Designing a minibinder against a DUF393 domain-containing protein

The target, from a Flavobacteriaceae bacterium: MRFLIYDDECDFCCSIVRKLTSLSSKSGITYIPLKSPKGEELRNYYNLQNVNSVIYLDGKDNIYIKAIAVLNVFRIMKFPYNLIYLFKIFPVSVLNFIYDFIAKNRMKIK

The starting binder, 86 residues long: VFFKVIIIIYNFDEGSKKTRLELLETMLETIKEFFPIAVAKLKEIKKKGDGDDAKEEIRELKDYLEELEDFAEEILEKLEELEEEN

This is the structural model for those sequences.
Amino acid sequence: MRFLIYDDECDFCCSIVRKLTSLSSKSGITYIPLKSPKGEELRNYYNLQNVNSVIYLDGKDNIYIKAIAVLNVFRIMKFPYNLIYLFKIFPVSVLNFIYDFIAKNRMKIK
Amino acid sequence: VFFKVIIIIYNFDEGSKKTRLELLETMLETIKEFFPIAVAKLKEIKKKGDGDDAKEEIRELKDYLEELEDFAEEILEKLEELEEEN
Repeated sequence: MRFLIYDDECDFCCSIVRKLTSLSSKSGITYIPLKSPKGEELRNYYNLQNVNSVIYLDGKDNIYIKAIAVLNVFRIMKFPYNLIYLFKIFPVSVLNFIYDFIAKNRMKIK
Repeated sequence: VFFKVIIIIYNFDEGSKKTRLELLETMLETIKEFFPIAVAKLKEIKKKGDGDDAKEEIRELKDYLEELEDFAEEILEKLEELEEEN
């Protein structure tokens, strides 16, 4: 069971989830708001109570956060959207810096 | 390379034969641009030697190459579509 736990108070995060839902109706991803009862249940189960970013659970015991979570969700999308995963080759610190920058400026970036 | 990926995403389902050949050129140019990045990554791994950090970076390079393989398969599939249409 694939879960994407997202910050429902973040407009950028909601826009991404909206786009992913339109692309991935067959992907088997369940989208869970971070502060929902299910979101808190999953975070408690995986000891992610201190994580307040996007979280992707791939159903194979892999846990991804921030930029890596986004890239791994795109990995399972149909071509050409899975090409976005190729950016995973860049260092994780650079990817998460870009993620954090966008997340801080989400009201100014669509 | 980033803009070429955006171009591919935007134009993937264009219908005309001429437009699809132009998309194939873009796809081939894009996959070509990703290979030097893989070479650079391997050179970084060689500098680190046999440590545990190098093992994880080898796995990441493997995953990257698997996605490039899938990309090449999509290029082939699109060529097969054009071949069948006459």

The site is a largely helical stretch of the target from Arg75 to Phe90. Its hydrophobic side chains, including Phe79, Leu83, Leu86, Phe87 and Ile89, meet three binder helices, while its Arg75 and Lys88 form salt bridges with the third. All structures and binding effects here come from computer models, not measurements. Mutations are always in the binder, and each mutant is built on and compared with the best design so far.

Predicted binding improves after I37M and E67V. On helix 3, Glu67 paired with the target's Arg75 while lying against Tyr85 and Leu86. Valine gives up the salt bridge but adds packing with Asn82 and Leu83, plausibly suiting this greasy spot better. On helix 2, Met37 keeps target Ile89 and loses Phe90. The binder's Asp63 also gains packing against Tyr85, and its Asp70 a hydrogen bond to Asn82. Both mutations are carried forward.

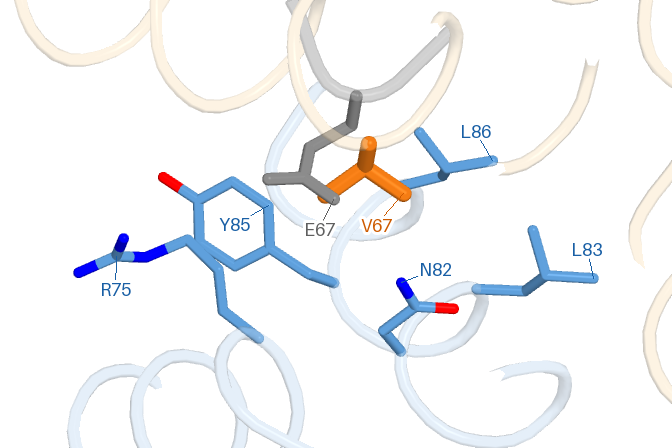
E67V beside target Arg75, Asn82, Leu83, Tyr85 and Leu86, with the old side chain gray, the new one orange and the target's residues blue. Dashes in these pictures mark polar contacts in a single prediction; only those that persist from model to model count as bonds in the text.

D63E with E74L brings a large loss in predicted binding. On helix 3, Asp63 paired with target Arg75, and Glu74 lay against Phe79. The mutant has no reliable placement on the target, so the longer acid and the lost charge cannot be judged separately.

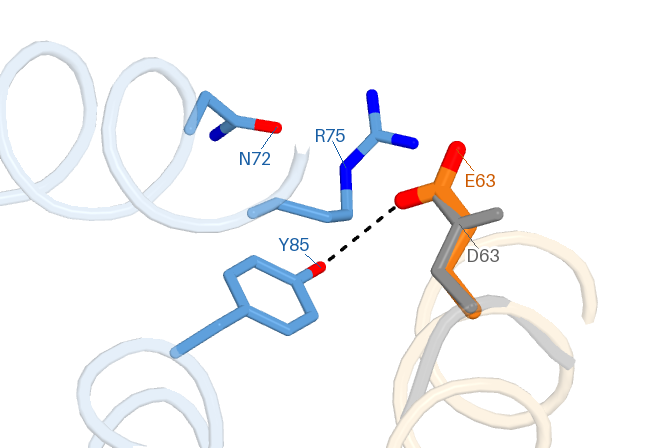
D63E with target Asn72, Arg75 and Tyr85.

With I8L and F34M, the binder is expected to hold more loosely. Ile8, on helix 1, packed against target Leu83, which leucine only grazes. Met34, on helix 2, still meets Leu86. Despite some new contacts elsewhere, the reshaped side chains may fit less snugly.

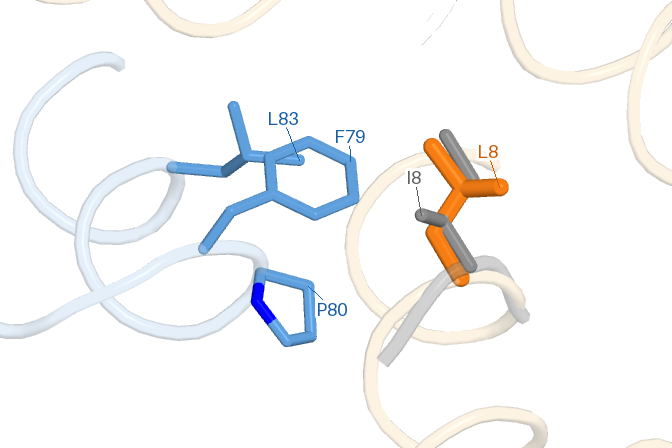
I8L with target Phe79, Pro80 and Leu83.

Modelled binding weakens after I8M and D70S. Ser70 preserves the hydrogen bond to target Asn82, but Met8 finds no lasting partner. The binder's Ile9 also loses Tyr81 and Ile84, and its Phe12 loses Phe79, suggesting that helix 1 sits less well.

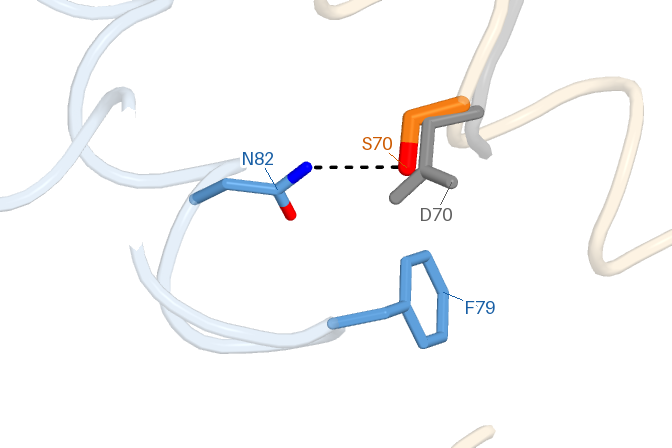
D70S with target Phe79 and Asn82.

L68I with E74D causes a steep computed drop. Leu68 rested on target Leu86 and Glu74 on Phe79. Branching near the backbone or a shorter reach could disturb this packing, but the modelled complex is too uncertain to tell.

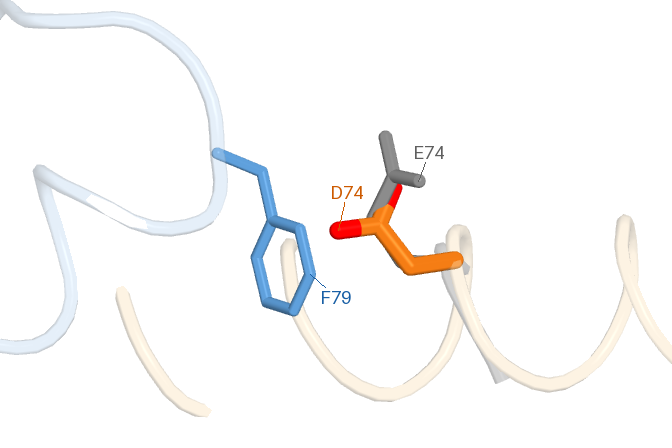
E74D near target Phe79, with the mutant laid onto the earlier design's pose.

Once M37T and F71Y are made, the predicted grip loosens. Thr37 still meets target Ile89, though the binder's Lys41 no longer does. Tyr71, on helix 3, keeps Phe79 and Leu83. Both mutations put a hydroxyl beside hydrophobic partners, which may be the cost.

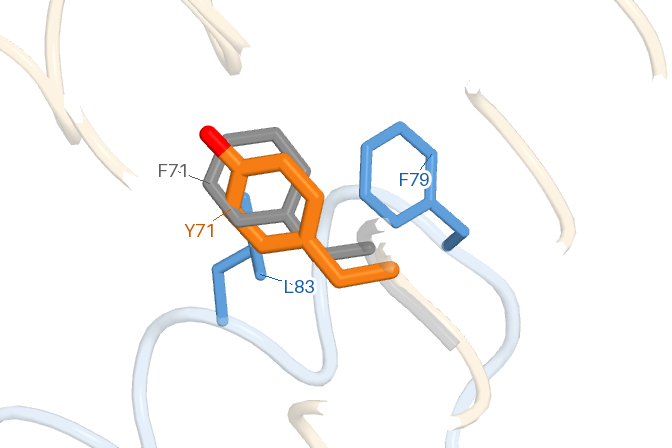
F71Y with target Phe79 and Leu83.

Computed binding falls after I9V and F12M. The shorter Val9, on helix 1, retains target Pro80 and Tyr81 but no longer reaches Ile84. In the following loop, Met12 keeps Phe79 and Pro80, though it lacks a ring's broad face. Either change could thin the packing.

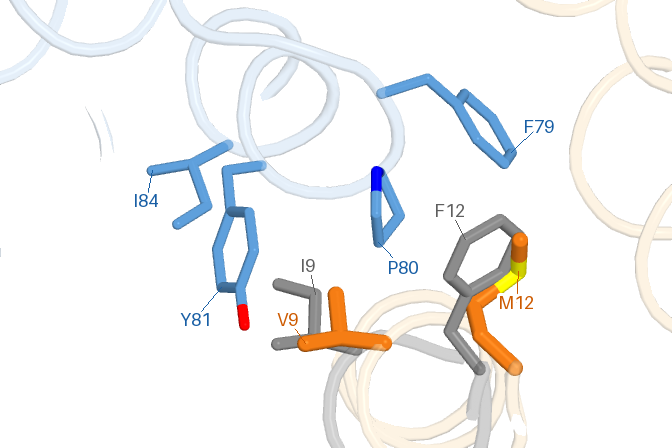
I9V and F12M with target Phe79, Pro80, Tyr81 and Ile84.

E60F with V67A makes little difference to predicted binding. Phe60, on helix 3, trades a salt bridge with target Lys88 for packing against Lys88 and Ile89. Ala67 loses Asn82, Leu83 and Leu86, touching only Arg75 and Tyr85, and Arg75 switches its salt bridge from the binder's Asp63 to Asp70. Gains and losses may cancel, and neither mutation is kept.

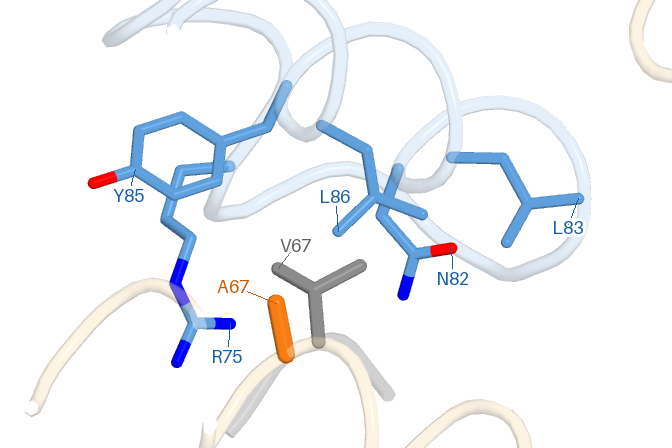
V67A with target Arg75, Asn82, Leu83, Tyr85 and Leu86.

With F12M and D63A, the modelled hold is weaker. Met12 again keeps target Phe79 and Pro80, while Ala63 retains Tyr85 but loses Arg75. The missing salt bridge is a plausible cost, although F12M could also be responsible.

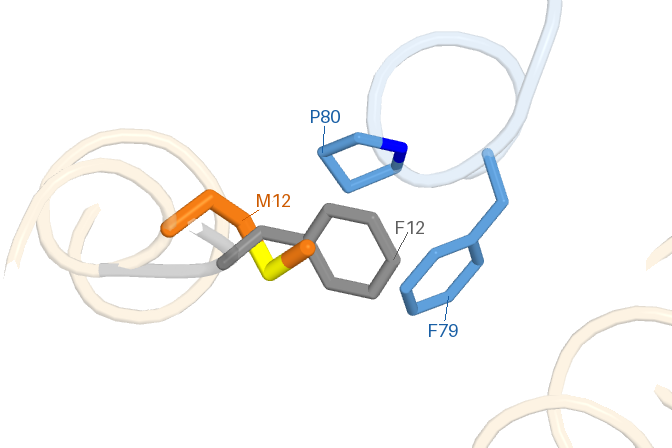
F12M with target Phe79 and Pro80.

Predicted binding drops sharply after M27A and V67D, leaving no dependable model of the complex. Met27, on helix 2, covered target Phe79, which alanine is probably too short to reach. Aspartate puts a charge where valine met Leu83 and Leu86, a likely penalty for burial.

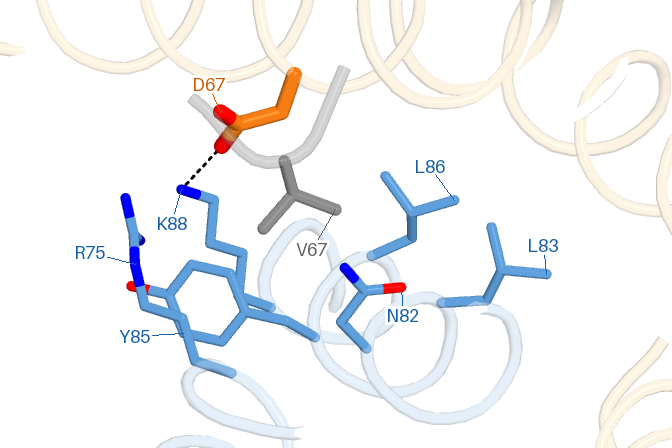
V67D with target Arg75, Asn82, Leu83, Tyr85, Leu86 and Lys88.

R59E with D70A produces a large predicted loss, and the binder's position becomes uncertain. Arg59, on helix 3, only brushed the target's Asn62 and Tyr64. Alanine cannot make Asp70's hydrogen bond to Asn82, but the charge reversal at 59 may matter too.

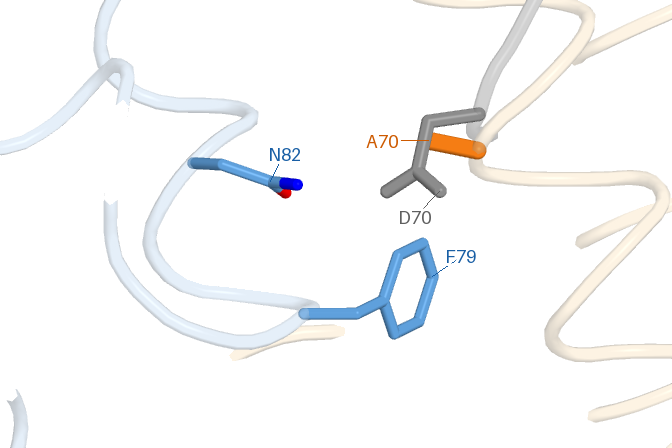
D70A with target Phe79 and Asn82.

Given R59L and D63Y, the binder is expected to bind about as before. Leu59 has no stable partner. Tyr63 replaces the salt bridge with packing on target Arg75, Tyr85 and Leu86 and hydrogen bonds to the backbone of Asn82, Leu83 and Leu86. These may offset the contacts lost by the binder's Val5, Ile8 and Met37. The pair is not retained.

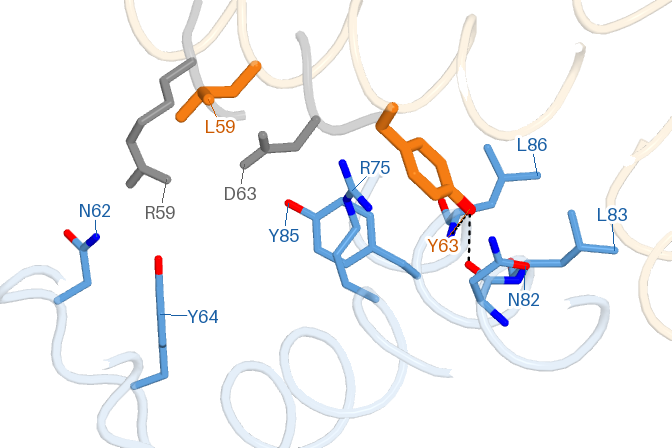
D63Y and R59L with target Asn62, Tyr64, Arg75, Asn82, Leu83, Tyr85 and Leu86.

Modelled affinity declines after I8F and F34L. Phe8 adds target Phe79 to its Leu83 contact, and Leu34 stays on Leu86. Target Phe87 loses the binder's Val5 and gains Ile6, hinting that helix 1 shifts. Extra contacts need not mean a better fit.

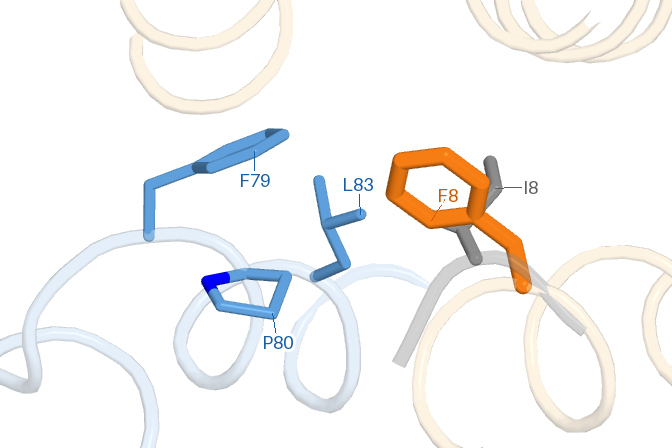
I8F with target Phe79, Pro80 and Leu83.

F12I with V67M lowers computed binding. Ile12 keeps target Phe79 and Pro80. The longer Met67 reaches Arg75 but loses Leu83, and the binder's Asp70 no longer hydrogen-bonds to Asn82. Methionine may be too long for this spot.

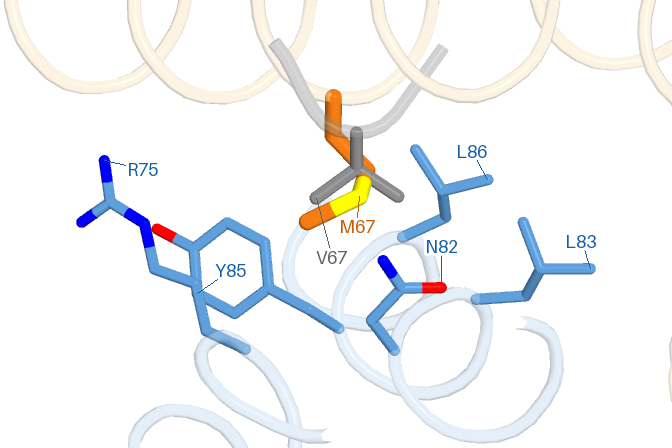
V67M with target Arg75, Asn82, Leu83, Tyr85 and Leu86.

With V1S and F71M, the binder is predicted to hold more tightly. Neither residue at position 1 engages the target consistently. Met71 meets target Phe79 and Leu83 as phenylalanine did, and the binder's Lys41 loses Ile89. The contacts do not explain the gain, though a flexible chain may settle better here than a ring. This becomes the best design so far.

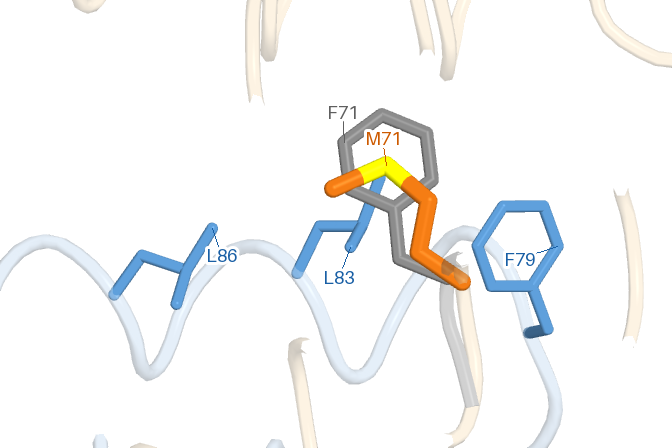
F71M with target Phe79, Leu83 and Leu86.

Expected binding is far weaker after D63F and M71L. Phe63 packs against target Arg75, Asn82, Tyr85 and Leu86, but offers neither aspartate's charge nor tyrosine's hydroxyl. Leu71 keeps Phe79 and loses Leu83. The binder's Val5 also loses Phe87, and its Met37 and Tyr64 lose Ile89, suggesting a wider disturbance.

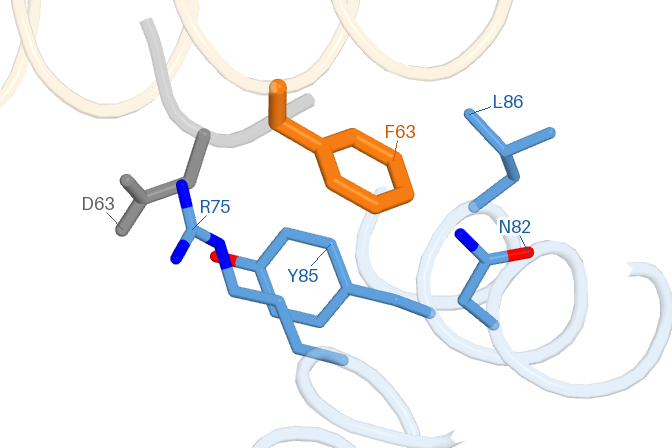
D63F with target Arg75, Asn82, Tyr85 and Leu86.

F2P with T30A yields a gain in predicted binding. Pro2 keeps target Phe87 and adds Phe90. Proline suits the first turn of a helix, and its ring may nestle against these aromatics. On helix 2, Thr30 only skimmed Leu86, and Ala30 has no regular contact. Either could contribute, and both are kept.

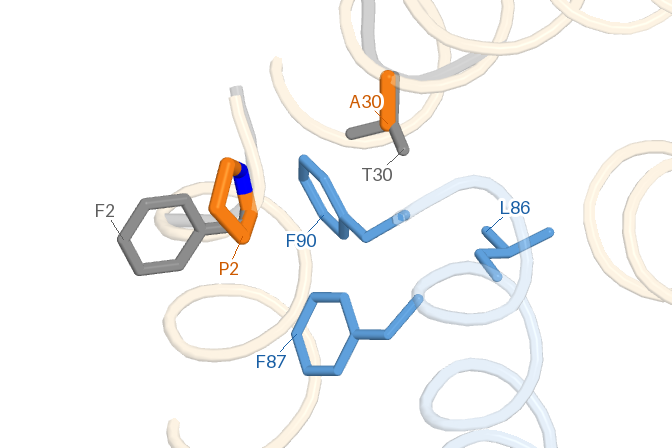
F2P and T30A with target Leu86, Phe87 and Phe90.

Once F12Y and F34Y are introduced, modelled binding is looser. Tyr12 keeps target Phe79 and Pro80, while Tyr34 adds Ile89 to Leu86. No partner is lost, so the cost may lie in hydroxyls that make no hydrogen bond to this hydrophobic surface.

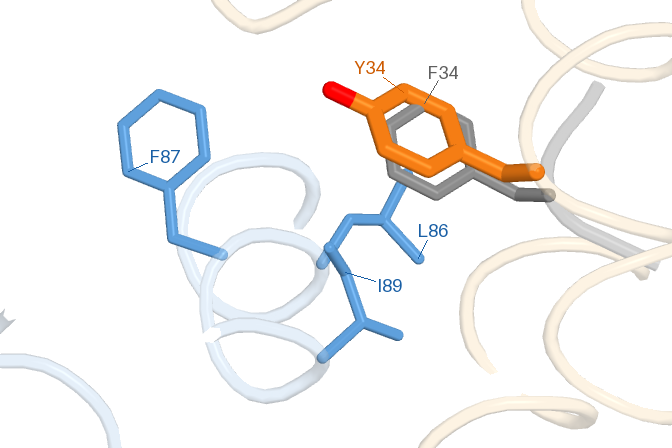
F34Y with target Leu86, Phe87 and Ile89.

Predicted binding falls steeply after D63W and M71W, and no credible bound arrangement emerges. Tryptophans replace the acid that paired with target Arg75 and the slender chain against Phe79 and Leu83. Their bulk may keep helix 3 from seating.

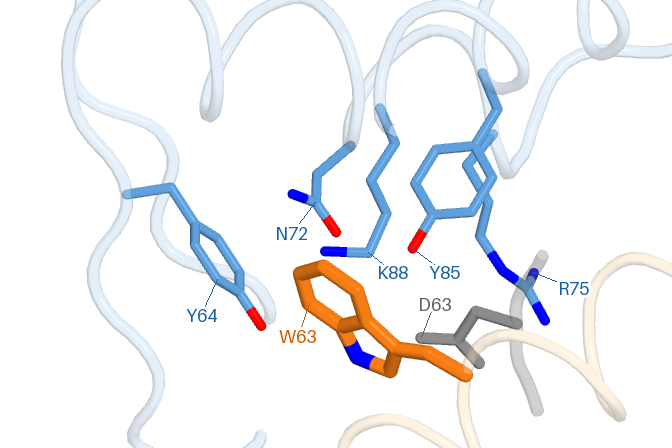
D63W with target Tyr64, Asn72, Arg75, Tyr85 and Lys88.

The best design overall carries V1S, F2P, T30A, I37M, E67V and F71M. It is predicted to bind far better than the starting binder, with a confidently modelled interface.

Its sequence: SPFKVIIIIYNFDEGSKKTRLELLETMLEAIKEFFPMAVAKLKEIKKKGDGDDAKEEIRELKDYLEVLEDMAEEILEKLEELEEEN

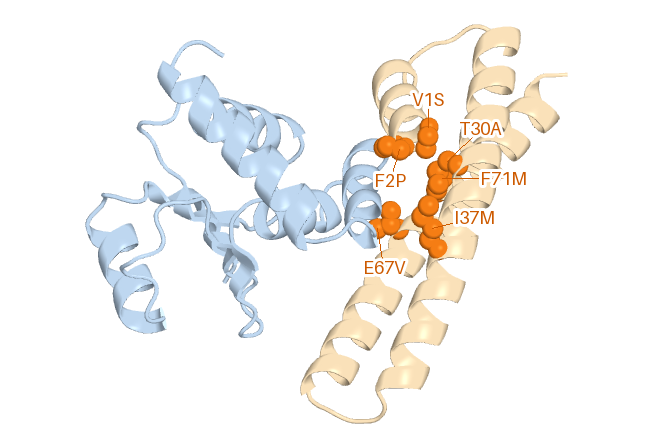
The final complex, with the target pale blue, the binder pale orange and side chains that differ from the start as orange spheres.

The predictions favor closely fitted hydrophobic side chains over this site, with the caution that every mutation was tested in a pair. On helix 3, they favor compact Val67 against the target's Asn82, Leu83, Tyr85 and Leu86, and flexible Met71 against Phe79 and Leu83. The binder's Phe34, Tyr64 and Leu68 cover target Leu86, and its Met37 meets Ile89. Along helix 1 and the next loop, the preferred set is Pro2 and Val5 by target Phe87, Ile8 on Leu83, Ile9 reaching Ile84, and Phe12 over Phe79 and Pro80.

Polar partners are favored around this patch: the binder's Asp63 for target Arg75, and Asp70 for Asn82. Tyr63 and Phe60 each appear tolerable in the pairings tried. The binder's Glu74, beside target Phe79, is best left alone, since both mutants that changed it fared far worse. The predictions argue against charge at 67, added hydroxyls on the hydrophobic contacts, tryptophans at 63 and 71, and even conservative swaps at 8, 12 and 34.